The target is a cyclophilin TM1367-like domain-containing protein from Nitrososphaerota, possibly a single domain of it: MKRIINVVFLDLDNKNVRIELNDALSPKTFKAILDNLPVEVSINKWGEELYTDRTTIAVGQEDNAKTEVNELDVAYWPEGNALCLFYGPTPISKNGKIITYSPVNIIGKIVDSSNKDDILNQIKERAKVIIGKSI

The starting design is a 91-residue minibinder: MSERERRKLARLRELAAQIRERAPRFIELVAEELGISPEELLEAIESGEAGSEEYIHALSGVAPFVRPEIHAENPEAPALIDELIRVLVAQ

Co-folded model of the target and the binder:
Amino acid sequence: MKRIINVVFLDLDNKNVRIELNDALSPKTFKAILDNLPVEVSINKWGEELYTDRTTIAVGQEDNAKTEVNELDVAYWPEGNALCLFYGPTPISKNGKIITYSPVNIIGKIVDSSNKDDILNQIKERAKVIIGKSI
Amino acid sequence: MSERERRKLARLRELAAQIRERAPRFIELVAEELGISPEELLEAIESGEAGSEEYIHALSGVAPFVRPEIHAENPEAPALIDELIRVLVAQ
Repeated sequence: MKRIINVVFLDLDNKNVRIELNDALSPKTFKAILDNLPVEVSINKWGEELYTDRTTIAVGQEDNAKTEVNELDVAYWPEGNALCLFYGPTPISKNGKIITYSPVNIIGKIVDSSNKDDILNQIKERAKVIIGKSI
Repeated sequence: MSERERRKLARLRELAAQIRERAPRFIELVAEELGISPEELLEAIESGEAGSEEYIHALSGVAPFVRPEIHAENPEAPALIDELIRVLVAQ
């Protein structure tokens, strides 16, 4: 099952990043996210990863959790109750692999890759976002 | 010591000094997590010893969980911490 959600950047004239969620790897996480939208949170940067402050979404690590992810992957981080957008290497990444701090549940990907250069690379620490279902 | 290693240690000393000045609370929190003094942590950073897995895990873990507090202390501190981690783990 697939669903489109948006991350709307309130400080950038409501520009948004579109995410396609799917339930292939993390079905419990997929459901938990959709059941808890919309969320309004601040985001943080860790190298070329954006991650939210702690959300109300509560789900544990799933069997297919990863510590290596691909560019444009979207994941849920159980330790931080956070949504993560990976658009390049984290500070601990090596050898062309994007390495997470701890295991994450993969839930989808960013589907408008052109936004990567215009939005994701220009986001400041503590930017405010609303994450919600597409119409 | 190779020229590459010499440049790395010089950069680590520079970053340690900047983080001590701009984000002393971060140093205290990581040292507490590791059970060492702030001075011992700074020495481990400056020598490159803090590039080992246990140190990197503490440096990386404290930063994500208290990122808002670190940013409030000094908006430039998160980027300095990320660069420190990147330099520590680089070969």

The target site combines an aromatic patch (W46, Y51, W77, Y101), a polar stretch (N44, K45, E125, R126) and a loop carrying P91 and I92. On binder helix 4, H57, S60, P64 and F65 meet the aromatic patch, while R67, P68 and H71 face the polar stretch. On helix 5, P78 lies against target E125, and D82 and I85 against target P91. All structures and binding outcomes described here are computed, and none has been measured.

The mutant R67N + R86I is a much poorer predicted binder than the starting design. Binder R67 forms a salt bridge with target E125 and a hydrogen bond to the K45 backbone, while binder R86 grazes target G47 and P91. The mutant has no reliable placement. A short, neutral asparagine probably cannot replace R67, though either change could be responsible.

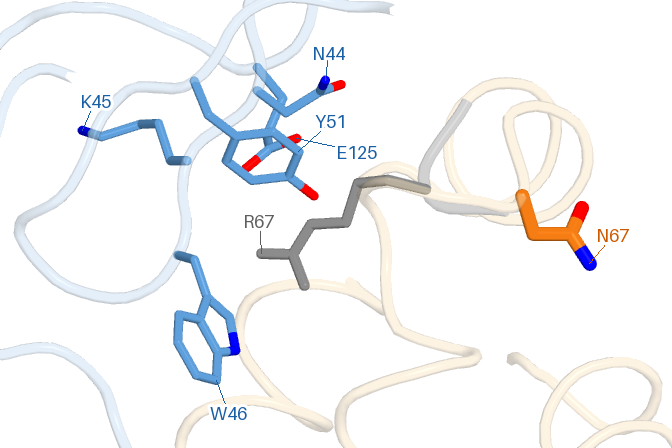
R67N is overlaid on the earlier pose near target N44, K45 and E125, with the old side chain gray, the new one orange and target residues blue. Each close-up shows one of several predicted models, with close polar atoms joined by dashes; the text follows the consensus of the predictions, so the two can differ.

H57T + H71Y comes out far behind in the prediction. In the parent sequence, the best design so far, H57 hydrogen-bonds to target Y101 and H71 rests on target E125 and R126. The mutant's position is too uncertain to show which histidine is missed.

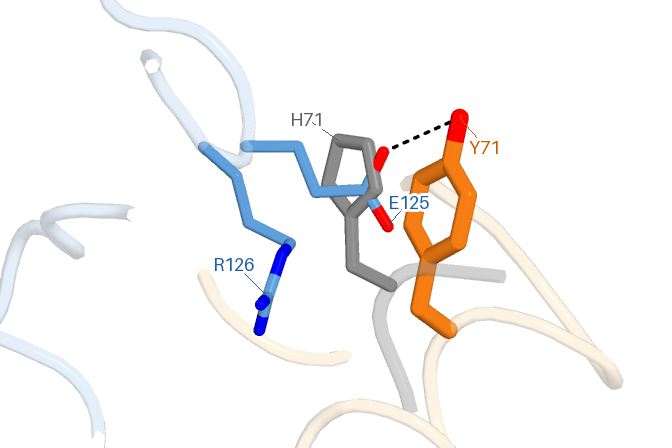
Binder H71Y is shown beside target E125 and R126.

I85Y + R86W is strongly disfavored by the calculation. Both original residues lie by target P91, and no dependable complex emerges with their replacements. Two adjacent aromatic rings may be hard to fit against this loop.

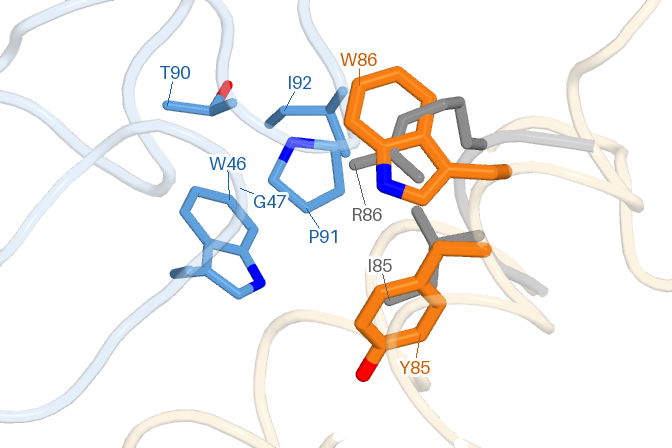
Binder I85Y + R86W is shown with target W46, G47, P91 and I92.

R67H + P68A comes out ahead in the prediction. Binder H67 stays against target N44, exchanging arginine's salt bridge and backbone bond for hydrogen bonds to target Y51 and E125. Binder A68 only brushes target R126, where proline made fuller contact. Alanine may suit the helix better, but the two effects are not separated. Both changes enter the parent sequence.

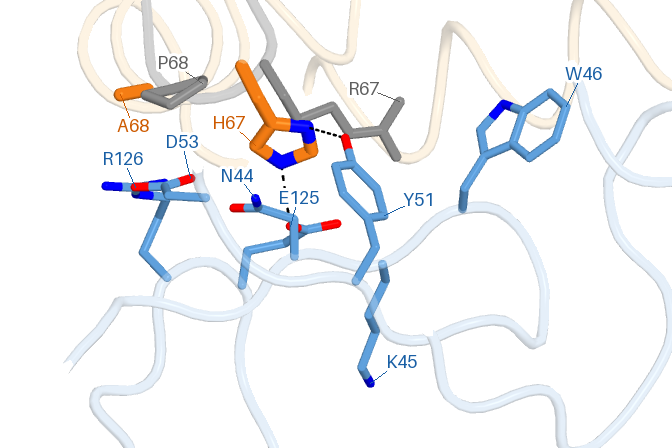
Binder R67H + P68A is shown among target N44, Y51, E125 and R126.

S60F + I85S is a far poorer predicted binder than this new parent. Binder S60 nestles against target W46 and Y101, and binder I85 covers target P91. The mutant cannot be placed with confidence; crowding at 60 and lost hydrophobic contact at 85 are both plausible causes.

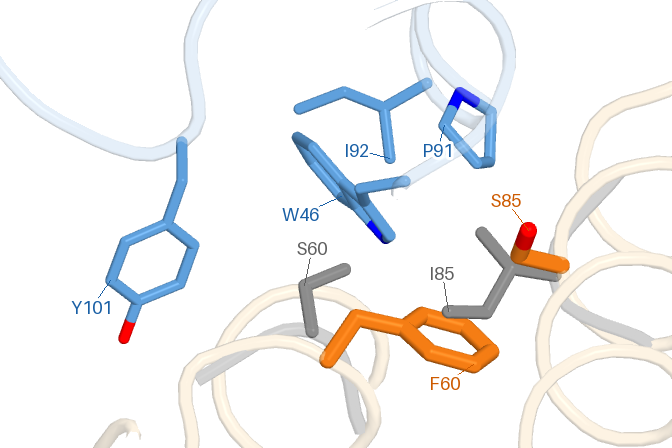
Binder S60F + I85S appears with target W46, P91, I92 and Y101.

I56V + I85E falls far behind in the prediction. Binder I56 only skims target I92, whereas the change at 85 puts a charge where isoleucine met the nonpolar target P91. That mismatch seems the likelier problem, although there is no trustworthy pose to confirm it.

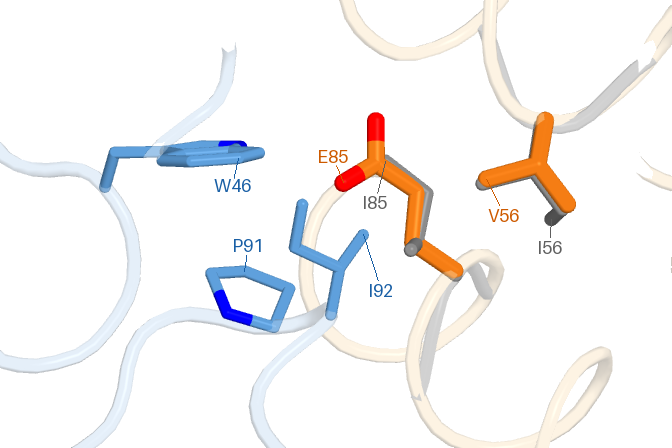
Binder I56V + I85E is overlaid on the earlier pose near target W46, P91 and I92.

H57Y + R86M is heavily disfavored by the calculation. Binder Y57 contacts target I92 and Y101, with a backbone hydrogen bond replacing histidine's side-chain bond. Binder M86 meets target G47, where arginine lay on P91. Elsewhere, binder F65 leaves target W77 and E79, binder H67 loses its bond to target Y51, and binder D82 nears the like-charged target E125. These wider shifts may outweigh the local gains.

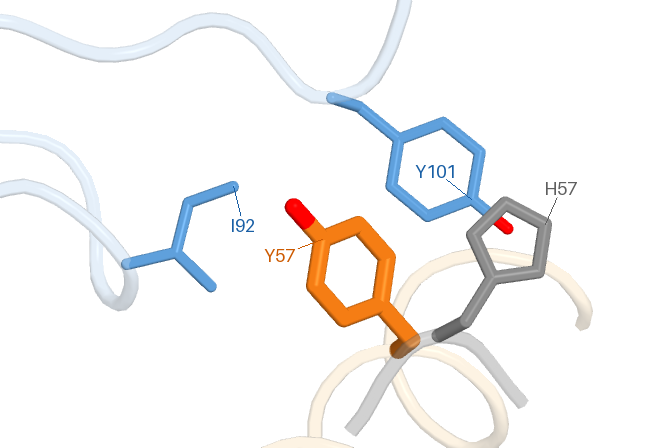
Binder H57Y is shown next to target I92 and Y101.

R86N alone gives a much poorer predicted binder. The parent's arginine rests against target P91, and with asparagine no convincing pose is found. Its length or charge therefore appears to matter more than this modest contact suggests.

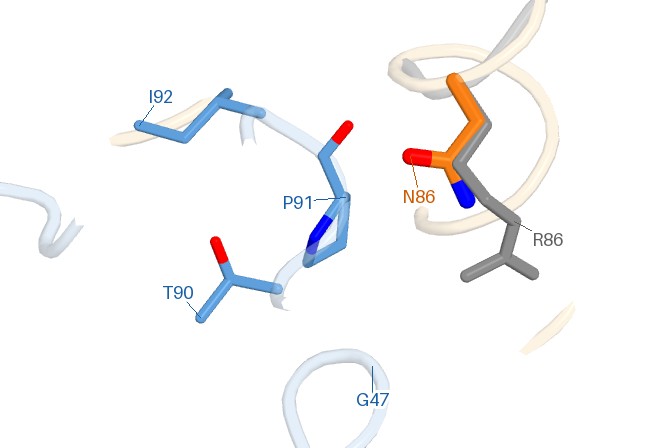
Binder R86N is overlaid on the earlier pose by target G47, T90, P91 and I92.

S60Q also comes out far behind in the prediction. Serine fits against target W46 and Y101, while glutamine leaves the binder's placement unresolved. Together with the mutant containing S60F, this suggests there is room only for a small side chain.

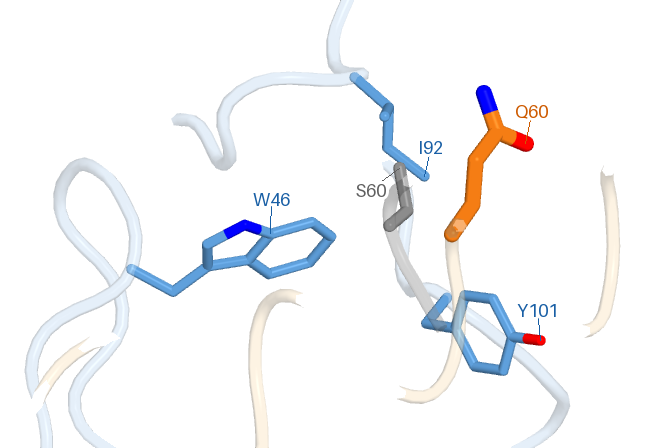
Binder S60Q is shown with target W46, I92 and Y101.

G61E + D82M is strongly disfavored by the calculation. In the parent, G61 lightly touches target Y101, and D82 contacts target W46 and P91 and hydrogen-bonds to the G47 backbone. The mutant docks differently, with M82 against target W46, Y51, W77 and Y101 and no consistent partner for E61. The aromatic patch may draw in the methionine at the expense of the original arrangement.

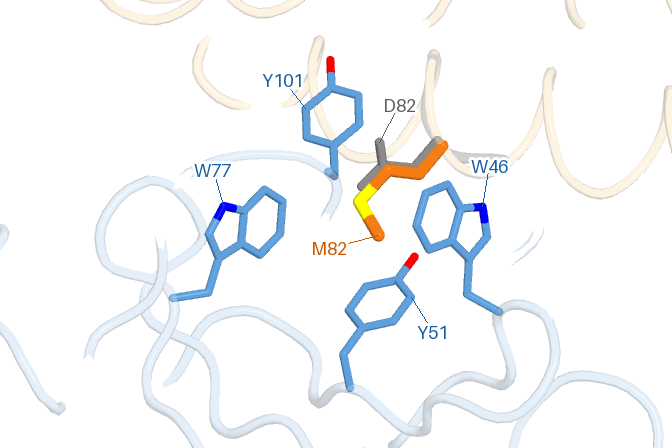
D82M is shown among target W46, Y51, W77 and Y101, with the old binder overlaid on the new pose.

I85L + R86Y is a poorer predicted binder. Both positions keep their contact with target P91, binder L85 adds target W46, and binder V89 reaches target K94. These contacts do not explain the decline.

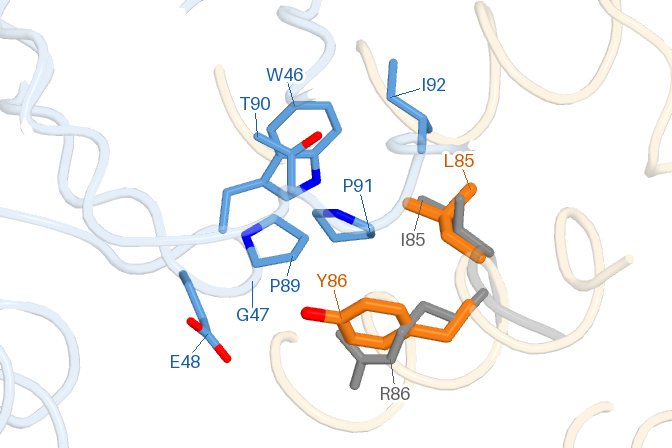
Binder I85L + R86Y appears beside target W46, G47, P91 and I92.

F65R + V89D lands far behind in the prediction. Binder F65 lies on target W77 and E79, and binder V89 sits at the fringe of target P91 and K94. Although each new charge could in principle find an opposite one nearby, no reliable complex results. Losing the phenylalanine ring may be the greater cost.

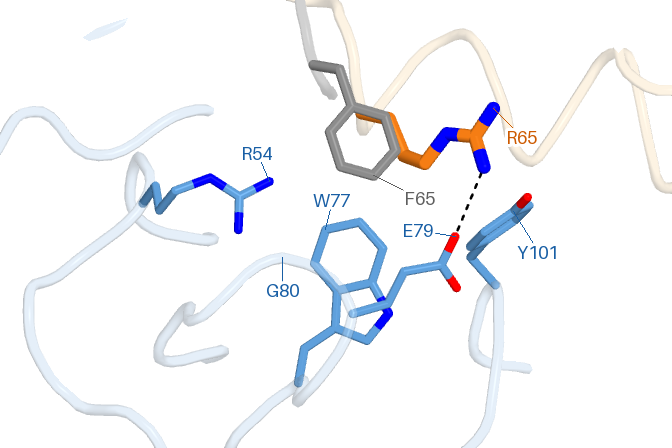
Binder F65R is shown near target R54, W77, E79 and Y101.

A63Y + I85W is a much poorer predicted binder. Position 63 goes from grazing target Y51 to lying against W46, and binder W85 remains on target P91. However, binder S60 and D82 lose target W46, and binder H57 loses its hydrogen bond to target Y101. The larger rings seem to displace existing interactions.

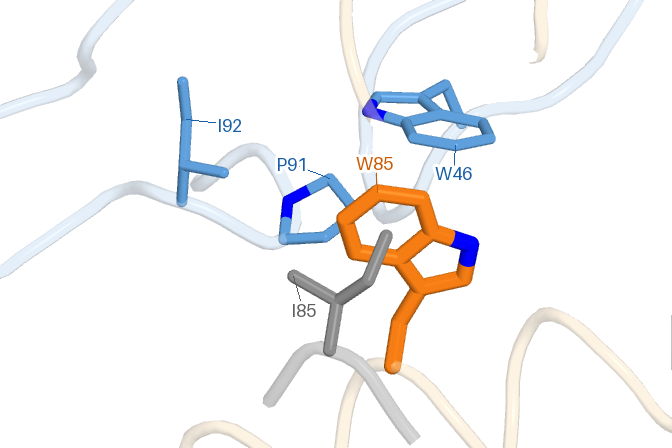
Binder I85W is shown with target W46, P91 and I92.

H67R + H71V is favored by the calculation. The restored arginine again bonds to the target K45 backbone, replacing histidine's bonds to target Y51 and E125. Binder V71 contacts target E125 and R126, as H71 did. Binder V62 also engages target W46, Y51 and W77, while binder P64 and F65 lose contacts there. Neither change can be credited alone, and both join A68 in the parent sequence.

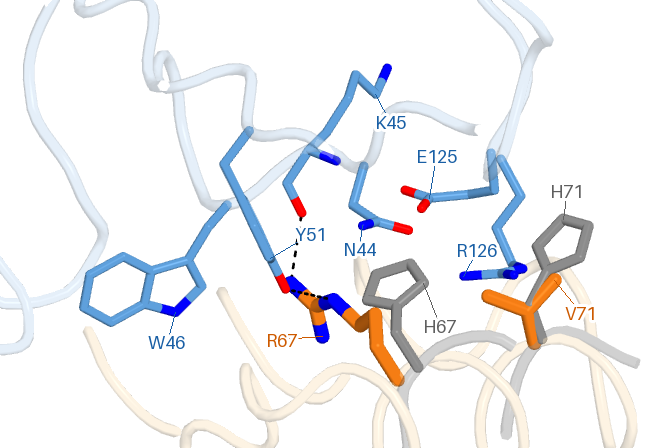
Binder H67R + H71V is shown among target N44, K45, Y51, E125 and R126.

I56S + R67L comes out far behind the updated parent in the prediction. Binder I56 has only marginal contact with target I92, whereas leucine cannot supply arginine's hydrogen bond to target K45. That loss is a plausible cause, but the mutant has no dependable pose to inspect.

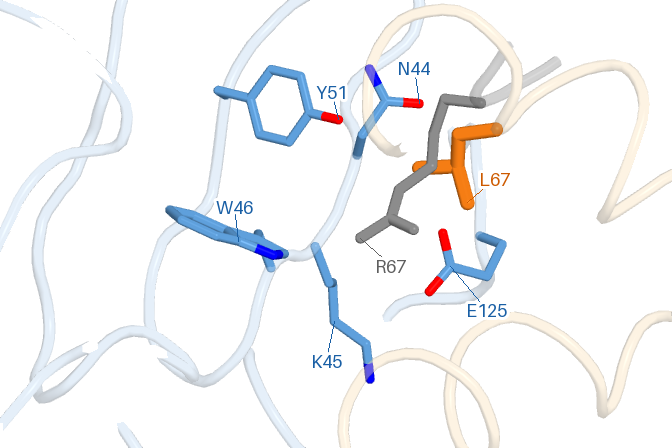
Binder R67L is overlaid on the earlier pose near target N44, K45 and E125.

P64M is a better predicted binder. The parent's proline only skirts target D53, R54 and R126. Methionine settles among target W46, Y51, W77 and Y101, with a backbone hydrogen bond to Y51. Binder V62 gives up its place there, and binder F65 gains contact with target W77, E79 and Y101. A long, flexible, nonpolar side chain probably fills this aromatic pocket well, and M64 is carried forward.

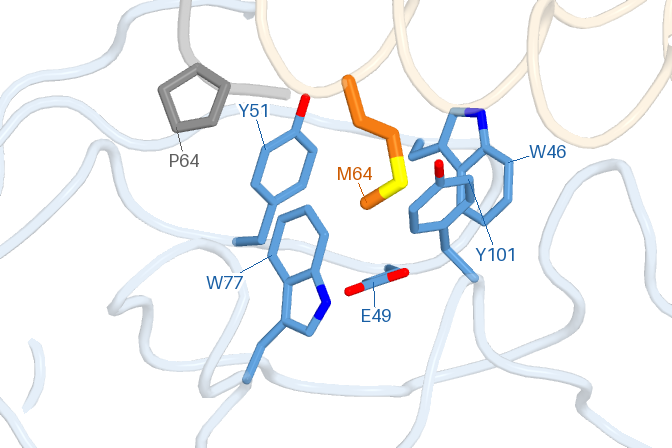
P64M is shown among target W46, Y51, W77 and Y101, with the old binder overlaid on the new pose.

H57F + V71H comes out about level in the prediction. Binder F57 stays against target Y101 without histidine's hydrogen bonds, and binder H71 meets target E125 and R126 much as valine does. Both positions appear to have some latitude, unless their effects cancel. The parent sequence is retained.

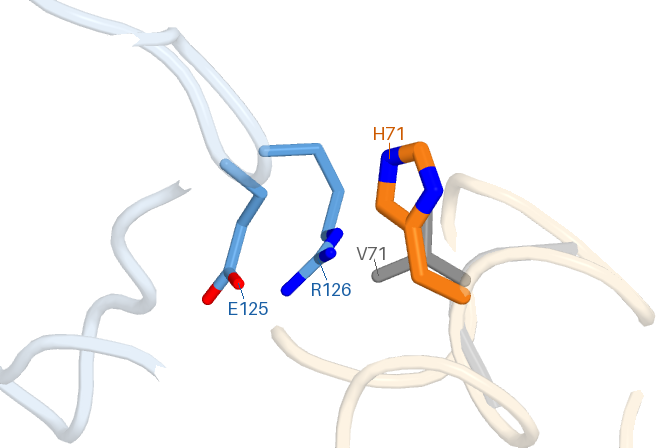
Binder V71H is shown beside target E125 and R126.

G61V + D82E is disfavored by the calculation. Binder V61 makes fuller contact with target Y101 than glycine does, but binder H57 loses its backbone bond to that residue. Binder E82 keeps the bond to target G47 and adds contact with W46, yet approaches target E125. Charge repulsion or a shift near target Y101 may offset the added packing.

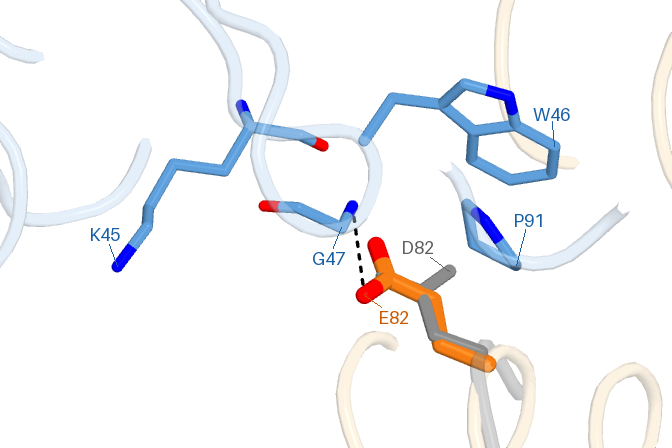
Binder D82E appears with target K45, W46, G47 and P91.

M64A + V89L is a poorer predicted binder. Alanine scarcely reaches target Y51 and W77 in the pocket that methionine occupied, while binder L89 firms up a faint contact with target I92. Emptying the pocket is the likely cause, consistent with the result for P64M alone.

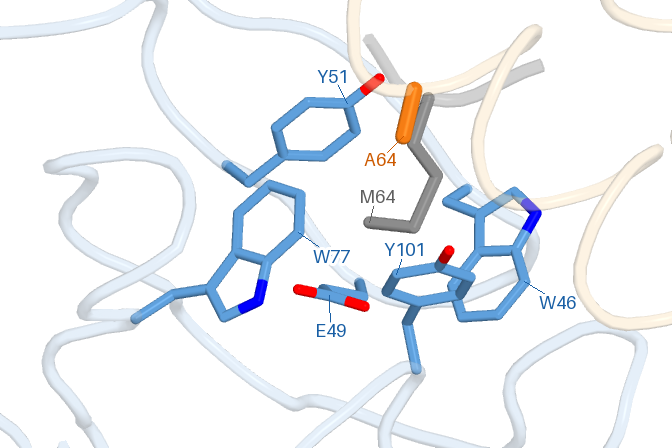
Binder M64A is shown among target W46, Y51, W77 and Y101.

The best design carries P64M + P68A + H71V relative to the start and is a far better predicted binder, with a confidently modelled interface: MSERERRKLARLRELAAQIRERAPRFIELVAEELGISPEELLEAIESGEAGSEEYIHALSGVAMFVRAEIVAENPEAPALIDELIRVLVAQ

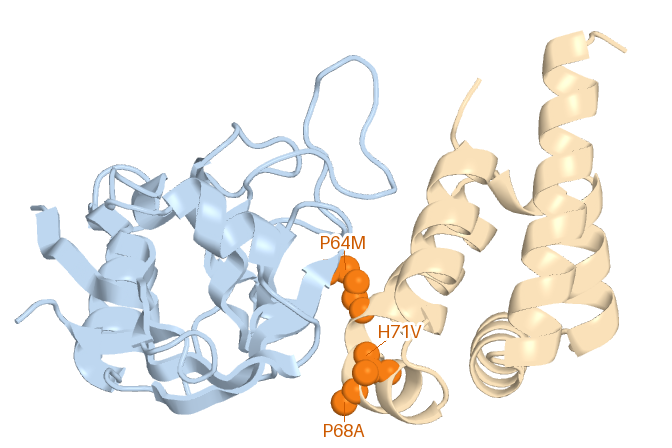
The final complex is shown with the target pale blue, the binder pale orange and the side chains that differ from the start as orange spheres.

The predictions favor a binder that fills the target's W46, Y51, W77 and Y101 pocket with a flexible hydrophobic side chain, here M64, flanked by a small residue at 60. They also favor arginine at 86 against target P91. These three preferences have the firmest support, because each rests on a single change.

Paired changes suggest keeping binder F65 on target W77, a hydrogen-bonding arginine or histidine at 67 near target N44 and E125, aspartate at 82 for the target G47 backbone, and isoleucine at 85 on target P91. Histidine or phenylalanine at 57, alanine at 68, and valine or histidine at 71 appear acceptable. The calculations argue against enlarging binder position 60 or shortening 86 to asparagine and, less directly, against alanine at 64, a charge at 65, longer residues at 82, and polar or aromatic residues at 85. Extra contacts are not favored when they come at the cost of those already holding the two helices on the target.